The target is the Cyanophage baseplate Pam3 plug gp18 domain-containing protein.

Target sequence: MQIIPFKEPAQWQEQIELDNQTFVLSFRWNAMNEYWVMDILTRDLVPIILGIKVVANYNLTSQYVNDGKPTGDIVCQNIIGGEGKIQRLDMGEVTELIYYSLGEFA

Starting nanobody, numbered sequentially like the target: EVQLVESGGGQVETGGSLRLSCQASGSISNLYLMAWFRQRPGKEREFVATIRMLLDKTTYGSSVKGRFTISRDNAKSTVYLQMNSLKPEDTAVYYCYALRALKESWGQGTQVTVSS

Folding the sequences together gives this model.
């Protein structure tokens, strides 16, 4: 499993390797409805999955069957188990994004 | 599901020390975190300490910071809570906790009693 880095700006993107395959993750804060949105793209910025709502204690990618998505799971985890709405600046403090390779999440 | 077995509880005088152990039923390096909670008489269960496995980042409750230390031994699949400078208000049932991805596991608890 690996930590997916999270940044302070309300919009940003990063290139990341997940199981030896390169992806681009794009994040934006929806200020009106108060949640993060994640998009998954190829290295060449071709969309794979768009509009994923980041929800605490949830497997963010398991419900999608899109060709080319990461083989593992992207999970939003509270550091100390709990429920609740993620505030914009909670990431890295009380909540993290974790990638679990195939078989690690079970 | 991770099985957790606590040990090391008991009775100790004020100012004394105890070390709690929590052995897990598998590798702890695959867990997201392990933690200690406690429930004092007549109170709700409260956070004591946590260790995140990826970065070895430790966090402590304000009432125990500087006195308690959480640590791990991957070879023994064990997490420890070193409790120093114990006070009567530390008397509680101490619970081991593990989080494997999104699955919580709790130990049965071990009693710590600090006599005045």
């Amino acid at each position: 499993m690996q930590i997916i880095p999270f940044k302070e700006p309300a919009q940003w993107q990063e290139q990341i390797e997940l199981d030896n395959q390169t992806f681009v993750l794009s994040f934006r804060w929806n200020a009106m409805n108060e949640y993060w949105v994640m998009d998954i793209l190829t290295r060449d910025l071709v969309p794979i999955i768009l509009g994923i709502k980041v929800v605490a204690n949830y497997n963010l990618t398991s419900q999608y069957v899109n060709d080319g998505k990461p083989t593992g799971d992207i999970v939003c985890q509270n550091i100390i188990g709990g429920e609740g709405k993620i505030q914009r600046l909670d990431m890295g403090e009380v909540t993290e994004l974790i990638y679990y390779s195939l078989g690690e999440f079970a | 599901e991770v099985q957790l077995v606590e040990s090391g509880g008991g009775q100790v005088e004020t100012g004394g020390s105890l070390r709690l152990s929590c052995q897990a039923s598998g590798s702890i390096s695959n867990l997201y975190l392990m933690a200690w909670f406690r429930q004092r008489p007549g109170k709700e269960r409260e956070f004591v300490a946590t260790i995140r496995m990826l970065l070895d980042k430790t966090t402590y409750g304000s009432s125990v910071k500087g006195r308690f230390t959480i640590s791990r031994d991957n070879a023994k699949s064990t997490v420890y809570l070193q409790m120093n400078s114990l006070k009567p208000e530390d008397t509680a049932v101490y619970y081991c906790y593990a989080l494997r991805a999104l699955k919580e596991s709790w130990g049965q608890g071990t009693q710590v009693t600090v006599s005045s």

The structures and effects described here are a model's predictions and have not been measured.

Trial 1 mutates the binder's Asn30 to Arg, Leu31 to Val and Arg100 to Thr, and the result ranks worse. Asn30 and Leu31, in CDR1, originally graze the target's Met1, while Arg100, in CDR3, brushes the target's Gly103, Glu104 and Ala106. The model cannot place the mutant reliably, and such light contacts do not explain why. The starting sequence remains the working design.

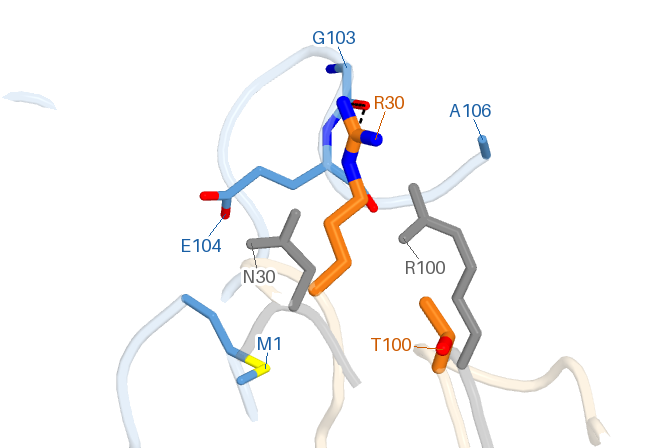
Asn30 to Arg and Arg100 to Thr near target Met1, Gly103, Glu104 and Ala106, with old side chains in gray, new ones in orange and target residues in blue. Dashes in these pictures mark polar contacts in a single prediction; the text follows the consensus of the predictions, so the two can differ.

Trial 2 changes Leu99 to Arg and Ala101 to Ser, both in CDR3, and ranks better. Leu99 only skims the target's Gln77, whereas arginine hydrogen-bonds to the backbone of target Asn78 and Ile79. Ser101 keeps alanine's backbone hydrogen bond to Gln77 and its contacts with target Tyr100 and Phe105, and adds a bond to the Phe105 backbone. Either new polar side chain could account for the gain. Both enter the working design.

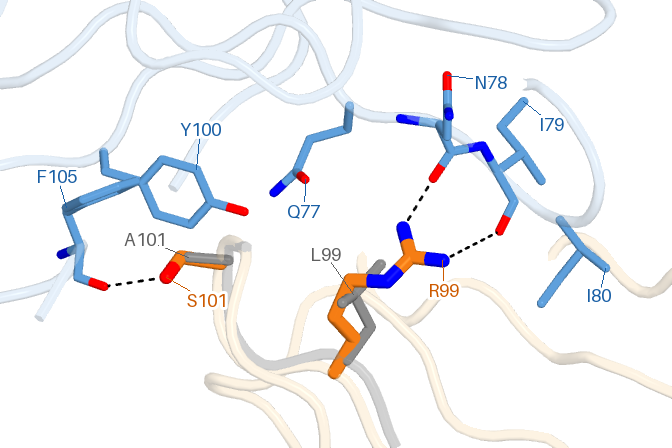
Leu99 to Arg and Ala101 to Ser, with target Gln77, Asn78, Ile79, Tyr100 and Phe105.

In trial 3, Leu54 to Ile in CDR2 is predicted to be harmless. Leucine lies against the target's Met1, Gln2 and Ile3, and isoleucine retains Met1 and Ile3. This largely hydrophobic patch seems to accept either shape. The working design keeps leucine.

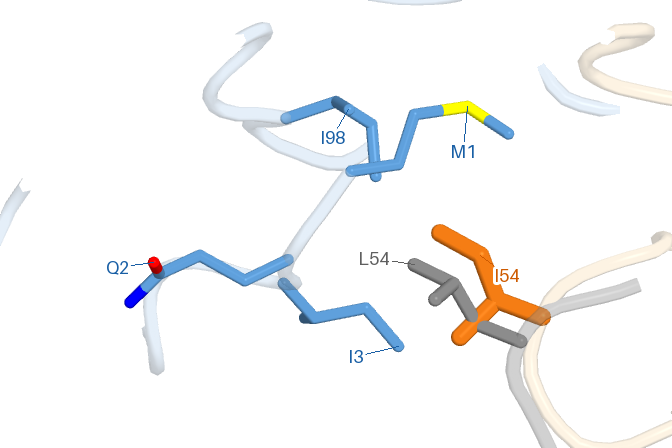
Leu54 to Ile beside target Met1, Gln2, Ile3 and Ile98.

Trial 4, Lys103 to Arg in CDR3, leaves the ranking about where it is. Neither side chain makes lasting contact with the target, and the charge is conserved. Lysine stays.

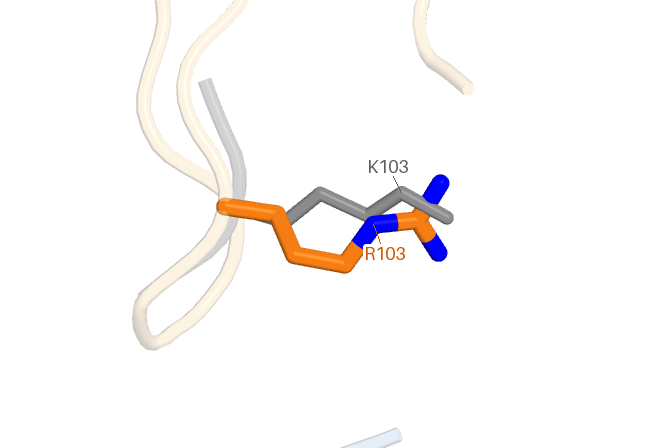
Lys103 to Arg, with no target residue near enough to draw.

Trial 5 combines Met53 to Ile with Leu54 to Ile, and by the model this binder is less likely to bind. Ile54 again rests on target Met1 and Ile3, and since it is harmless alone, suspicion falls on position 53. Neither residue there engages the target consistently, so the branched isoleucine may instead disturb the shape of CDR2. The pair is dropped.

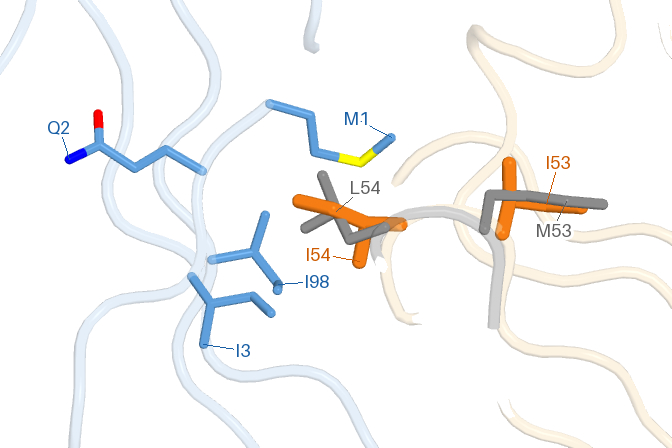
Met53 to Ile and Leu54 to Ile near target Met1, Gln2, Ile3 and Ile98.

Trial 6 makes Tyr32 to Ser in CDR1 and Leu55 to Glu in CDR2, and ranks far worse. Tyr32 had lain against the target's Gln77, Glu96 and Ile98 and hydrogen-bonded to Glu96, while Leu55 had met target Ile3. The mutant has no dependable docked position. Serine lacks both the ring and the reach of tyrosine, a plausible cause, though the mutations are not separated here. Neither is kept.

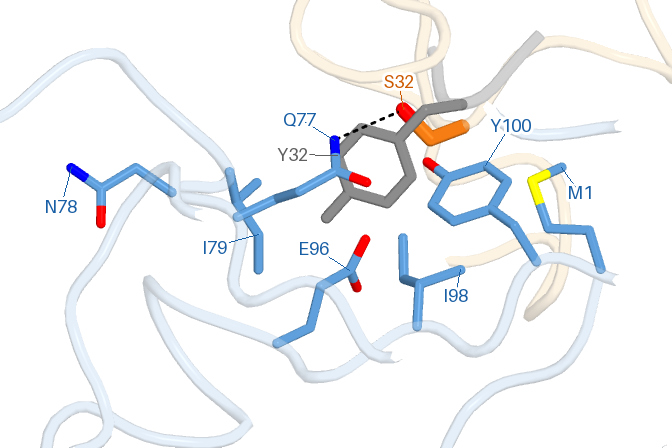
Tyr32 to Ser, with target Gln77, Ile79, Glu96 and Ile98.

Trial 7 brings together Leu33 to Ala in CDR1 with Leu54 to Ile and Leu55 to Glu, a set predicted to be helpful. Leu33 contacts target Ile79 and Ile80, but alanine only grazes Ile79, and Glu55 likewise eases off target Ile3. Ile54 keeps leucine's contacts and adds target Ile98. Elsewhere, the binder's Tyr32 and Thr50 settle against Ile79 and its Lys57 bonds to the target's Gly92 backbone, although some contacts of binder Tyr32, Arg52 and Arg99 lapse.

Less bulk at position 33 may let its neighbors seat differently, but no mutation can be credited alone. All three join the working design. Because Glu55 is tolerated here, the loss of tyrosine becomes the likelier problem in trial 6.

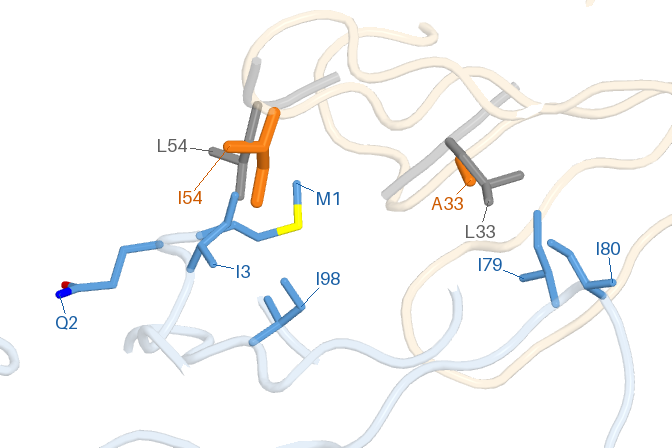
Leu33 to Ala and Leu54 to Ile, with target Met1, Ile3, Ile79, Ile80 and Ile98.

With Tyr32 to Phe in trial 8, the design ranks far worse. The ring still lies against target Gln77, Ile79 and Ile98, but without the hydroxyl it cannot hydrogen-bond to Glu96. In CDR3, the binder's Arg99 also loses its hold on Gln77 and Ile79, and Ser101 its bond to Phe105. Since only the hydroxyl is removed, its bond appears to help position the wider interface. Tyrosine is retained.

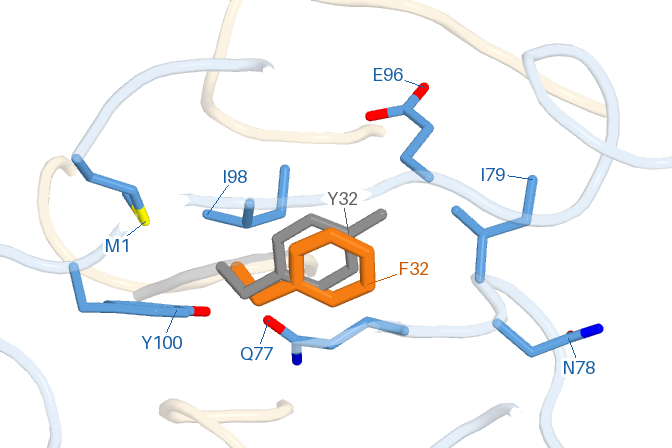
Tyr32 to Phe, with target Gln77, Ile79, Glu96 and Ile98.

Trial 9 rewrites CDR3 with Arg99 to Tyr, Arg100 to Phe and Ser101 to Ala, and is predicted to be very harmful. In the working design, Arg99 hydrogen-bonds to target Asn57 and Gln77, and tyrosine keeps only the Asn57 bond. Phe100 trades a bond to the target's Ala106 backbone for contact with target Met1 and Tyr100. Ala101 loses the bond to Phe105, and its backbone bonds to target Tyr100 instead of Gln77. The added aromatic contacts seem a poor exchange for these polar ones, and the set is discarded.

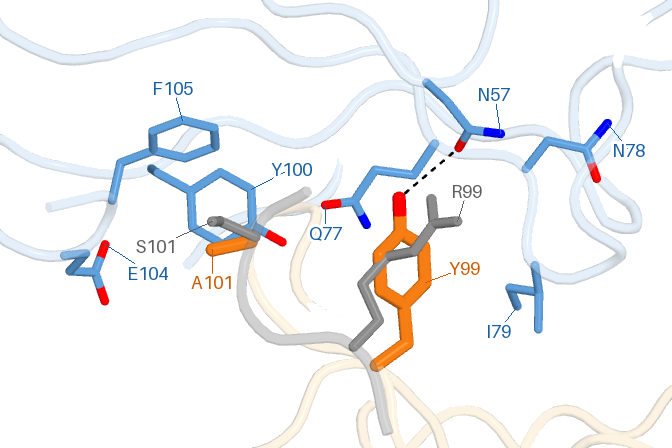
Arg99 to Tyr and Ser101 to Ala, with target Asn57, Gln77, Ile79, Tyr100 and Phe105.

Trial 10 introduces Asn30 to Arg and Ser101 to Arg, making the design much less likely to bind, by the model. Position 30 only skims target Met1 either way. Arg101 keeps serine's main contacts but bonds to the backbone of target Glu104 rather than Phe105, and the binder's Arg99 shifts from target Gln77 to Asn78. A long, charged side chain may sit poorly against the target's aromatic Tyr100 and Phe105. However, Arg30 also appears in trial 1 and cannot be cleared. Both mutations are set aside.

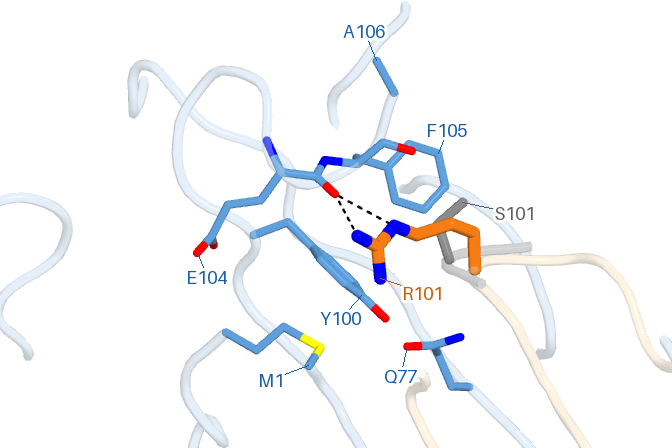
Ser101 to Arg, with target Gln77, Tyr100, Glu104 and Phe105.

Tyr97 to Trp, at the base of CDR3, ranks far worse in trial 11. Tyrosine rests on target Ile79, whereas tryptophan only brushes Ile80 and Gly81. The binder's Thr50 moves from Ile79 to Ile80, its Lys57 loses a salt bridge to target Glu96, and its Arg99 lets go of Gln77. The larger ring probably does not fit beside Ile79, so tyrosine stays.

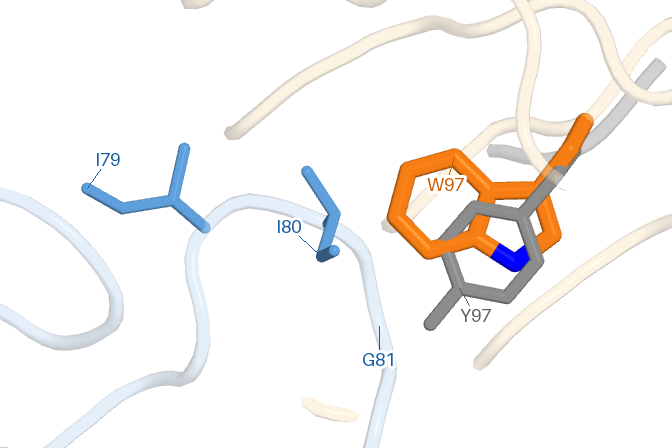
Tyr97 to Trp beside target Ile79, Ile80 and Gly81.

Trial 12 tests Ile54 to Val, Arg99 to Met and Leu102 to Ile, which together are predicted to be strongly harmful. The shorter Val54 no longer reaches target Gln2 or Ile98. Met99 cannot form arginine's hydrogen bonds and sits only loosely near its former partners. In CDR3, Leu102 contacts target Asn57, Tyr58, Val75 and Phe105, but isoleucine gives up Tyr58 and Val75. Any of these losses could contribute, and the working design is unchanged.

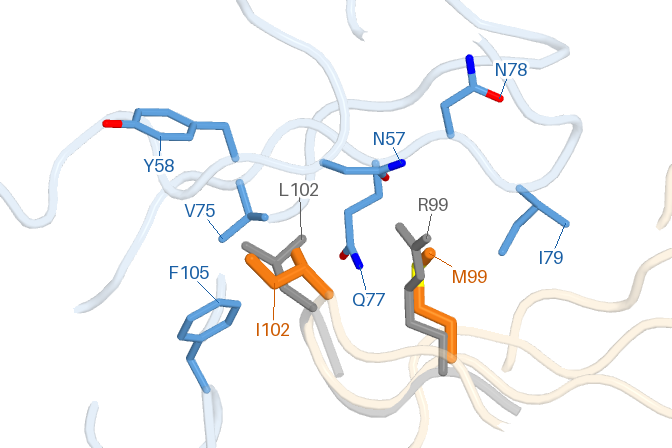
Arg99 to Met and Leu102 to Ile, with target Asn57, Tyr58, Val75, Gln77 and Phe105.

Trial 13 restores starting residues through Ile54 to Leu, Arg99 to Leu and Ser101 to Ala, and the ranking falls steeply. Leu54 loses target Ile98, Leu99 merely grazes Gln77, and Ala101 lacks the bond to the Phe105 backbone. Each replacement of Arg99 so far accompanies a large drop, suggesting that its hydrogen bonds matter, though it is never changed alone. The reversions are not adopted.

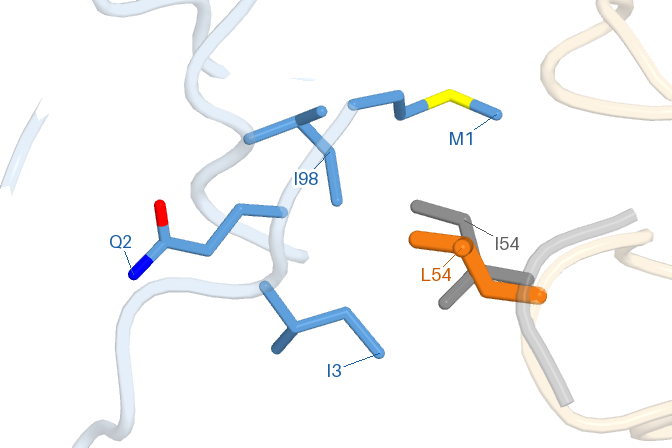
Ile54 to Leu near target Met1, Gln2, Ile3 and Ile98.

In trial 14, Glu55 to Asp ranks far worse. Both acids make only glancing contact with target Ile3, so direct contacts do not explain the result. Elsewhere, binder Ile54 leaves target Ile98, Lys57 loses its salt bridge to Glu96, and Tyr97 leaves Ile79, while Tyr32 and Arg52 move against Glu96. The shorter side chain may alter how CDR2 sits. Glutamate remains.

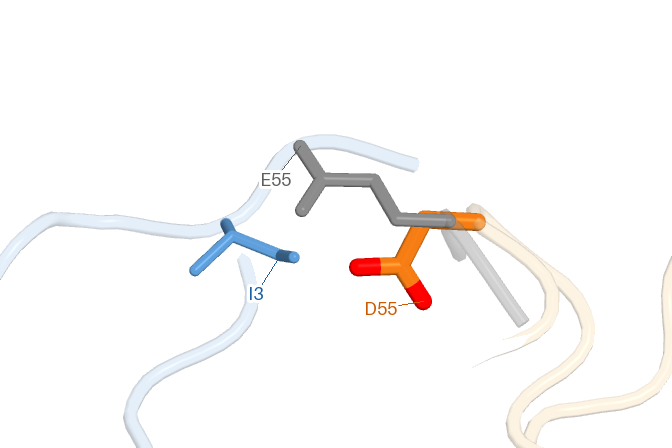
Glu55 to Asp beside target Ile3.

Trial 15, Ser101 to Ile, yields a design more likely to bind, by the model. Isoleucine gives up serine's hydrogen bond to the target's Phe105 backbone, but preserves the backbone bond to Gln77, stays against target Tyr100 and Phe105, and reaches Val75. Nearby, the binder's Arg100 gains a bond to the target's Glu104 backbone, and Leu102 exchanges Phe105 for target Asn59. Filling this hydrophobic site appears to be worth more than serine's bond. Ile101 enters the working design.

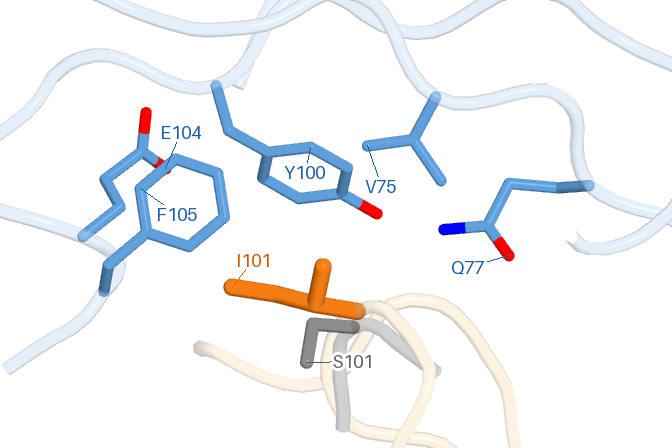
Ser101 to Ile, with target Val75, Gln77, Tyr100 and Phe105.

Trial 16 changes the binder's Lys57 to Arg in CDR2, with little effect on the ranking. Lysine at this stage bonds to the target's Gly92 backbone and forms a salt bridge with Glu93. Arginine instead pairs with target Glu96 and touches Ile3. One acidic partner seems about as good as the other, and lysine is kept.

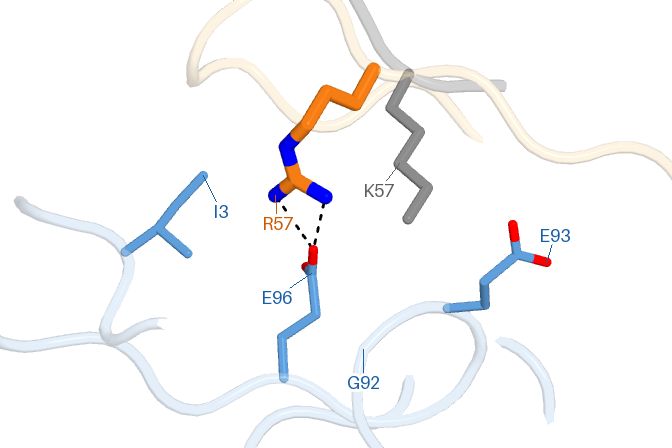
Lys57 to Arg, with target Ile3, Gly92, Glu93 and Glu96.

Trial 17 mutates Tyr32 to Leu, along with Thr50 to Ser and Arg52 to Lys in CDR2, and ranks far worse. The model finds no reliable arrangement for the complex. Tyr32 and Arg52 had both bonded to target Glu96, and Thr50 had rested on Ile79. Leucine cannot supply tyrosine's hydrogen bond, lysine is shorter than arginine, and serine lacks threonine's methyl group, so each may play a part. None is carried forward.

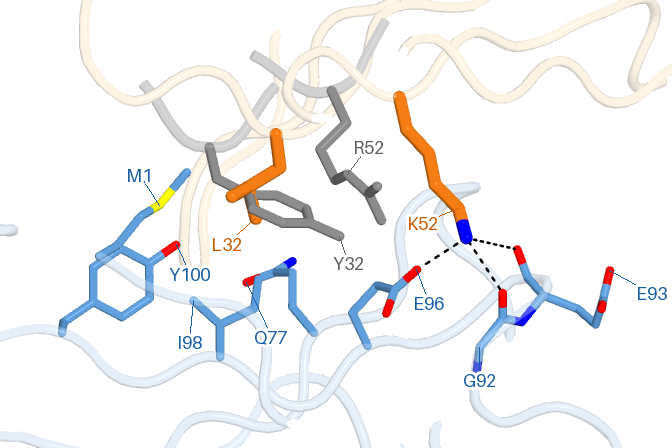
Tyr32 to Leu and Arg52 to Lys, with target Gln77, Glu93, Glu96 and Ile98.

Trial 18 combines Asn30 to Thr, Tyr32 to Leu and Arg52 to Lys, and is predicted to be severely harmful. Again no trustworthy complex emerges, even with Thr50 intact. Asn30 had only skimmed target Met1, so the shared changes to the residues holding Glu96 are the likelier cause. The working design stands.

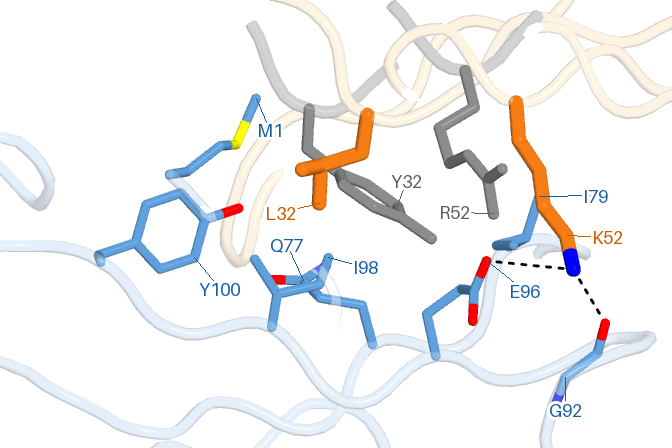
Tyr32 to Leu and Arg52 to Lys, with target Gln77, Ile79, Glu96 and Ile98.

The best design overall comes from trial 15 and carries Leu33 to Ala, Leu54 to Ile, Leu55 to Glu, Leu99 to Arg and Ala101 to Ile. It ranks far better than the start, and the model is confident in its interface.

Final sequence: EVQLVESGGGQVETGGSLRLSCQASGSISNLYAMAWFRQRPGKEREFVATIRMIEDKTTYGSSVKGRFTISRDNAKSTVYLQMNSLKPEDTAVYYCYARRILKESWGQGTQVTVSS

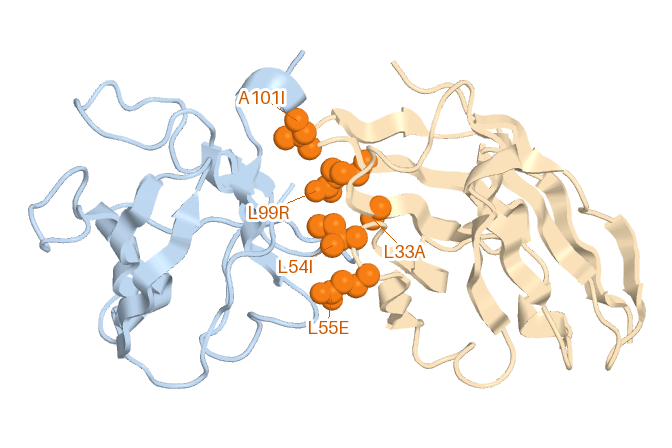
The whole final complex, with the target in pale blue, the binder in pale orange and side chains that differ from the start as orange spheres.

Against this target, the predictions favor polar anchors set among well-fitted hydrophobic contacts. The target's Glu96 is held by the binder's Tyr32, whose hydroxyl has the clearest support, and by Arg52. Binder position 57 accepts lysine or arginine near the same acidic patch. In CDR3, the favored residues are arginine at 99 to bond with target Asn57 and Gln77, arginine at 100 for the backbone of target Glu104 and Ala106, isoleucine at 101 against target Val75, Tyr100 and Phe105, and leucine at 102 against target Tyr58 and Val75. Of these, only Ile101 is tested alone.

The target's Ile79 and Ile80 are covered by the binder's Tyr32, Ala33, Thr50, Tyr97 and Thr59, together with framework Phe47, while target Met1 and Ile3 take isoleucine or leucine at binder position 54. The predictions argue against replacing Tyr32, enlarging Tyr97 to tryptophan or shortening Glu55 to aspartate. Less certainly, they also disfavor giving up Arg99, placing arginine at 30 or 101, and putting isoleucine at 53.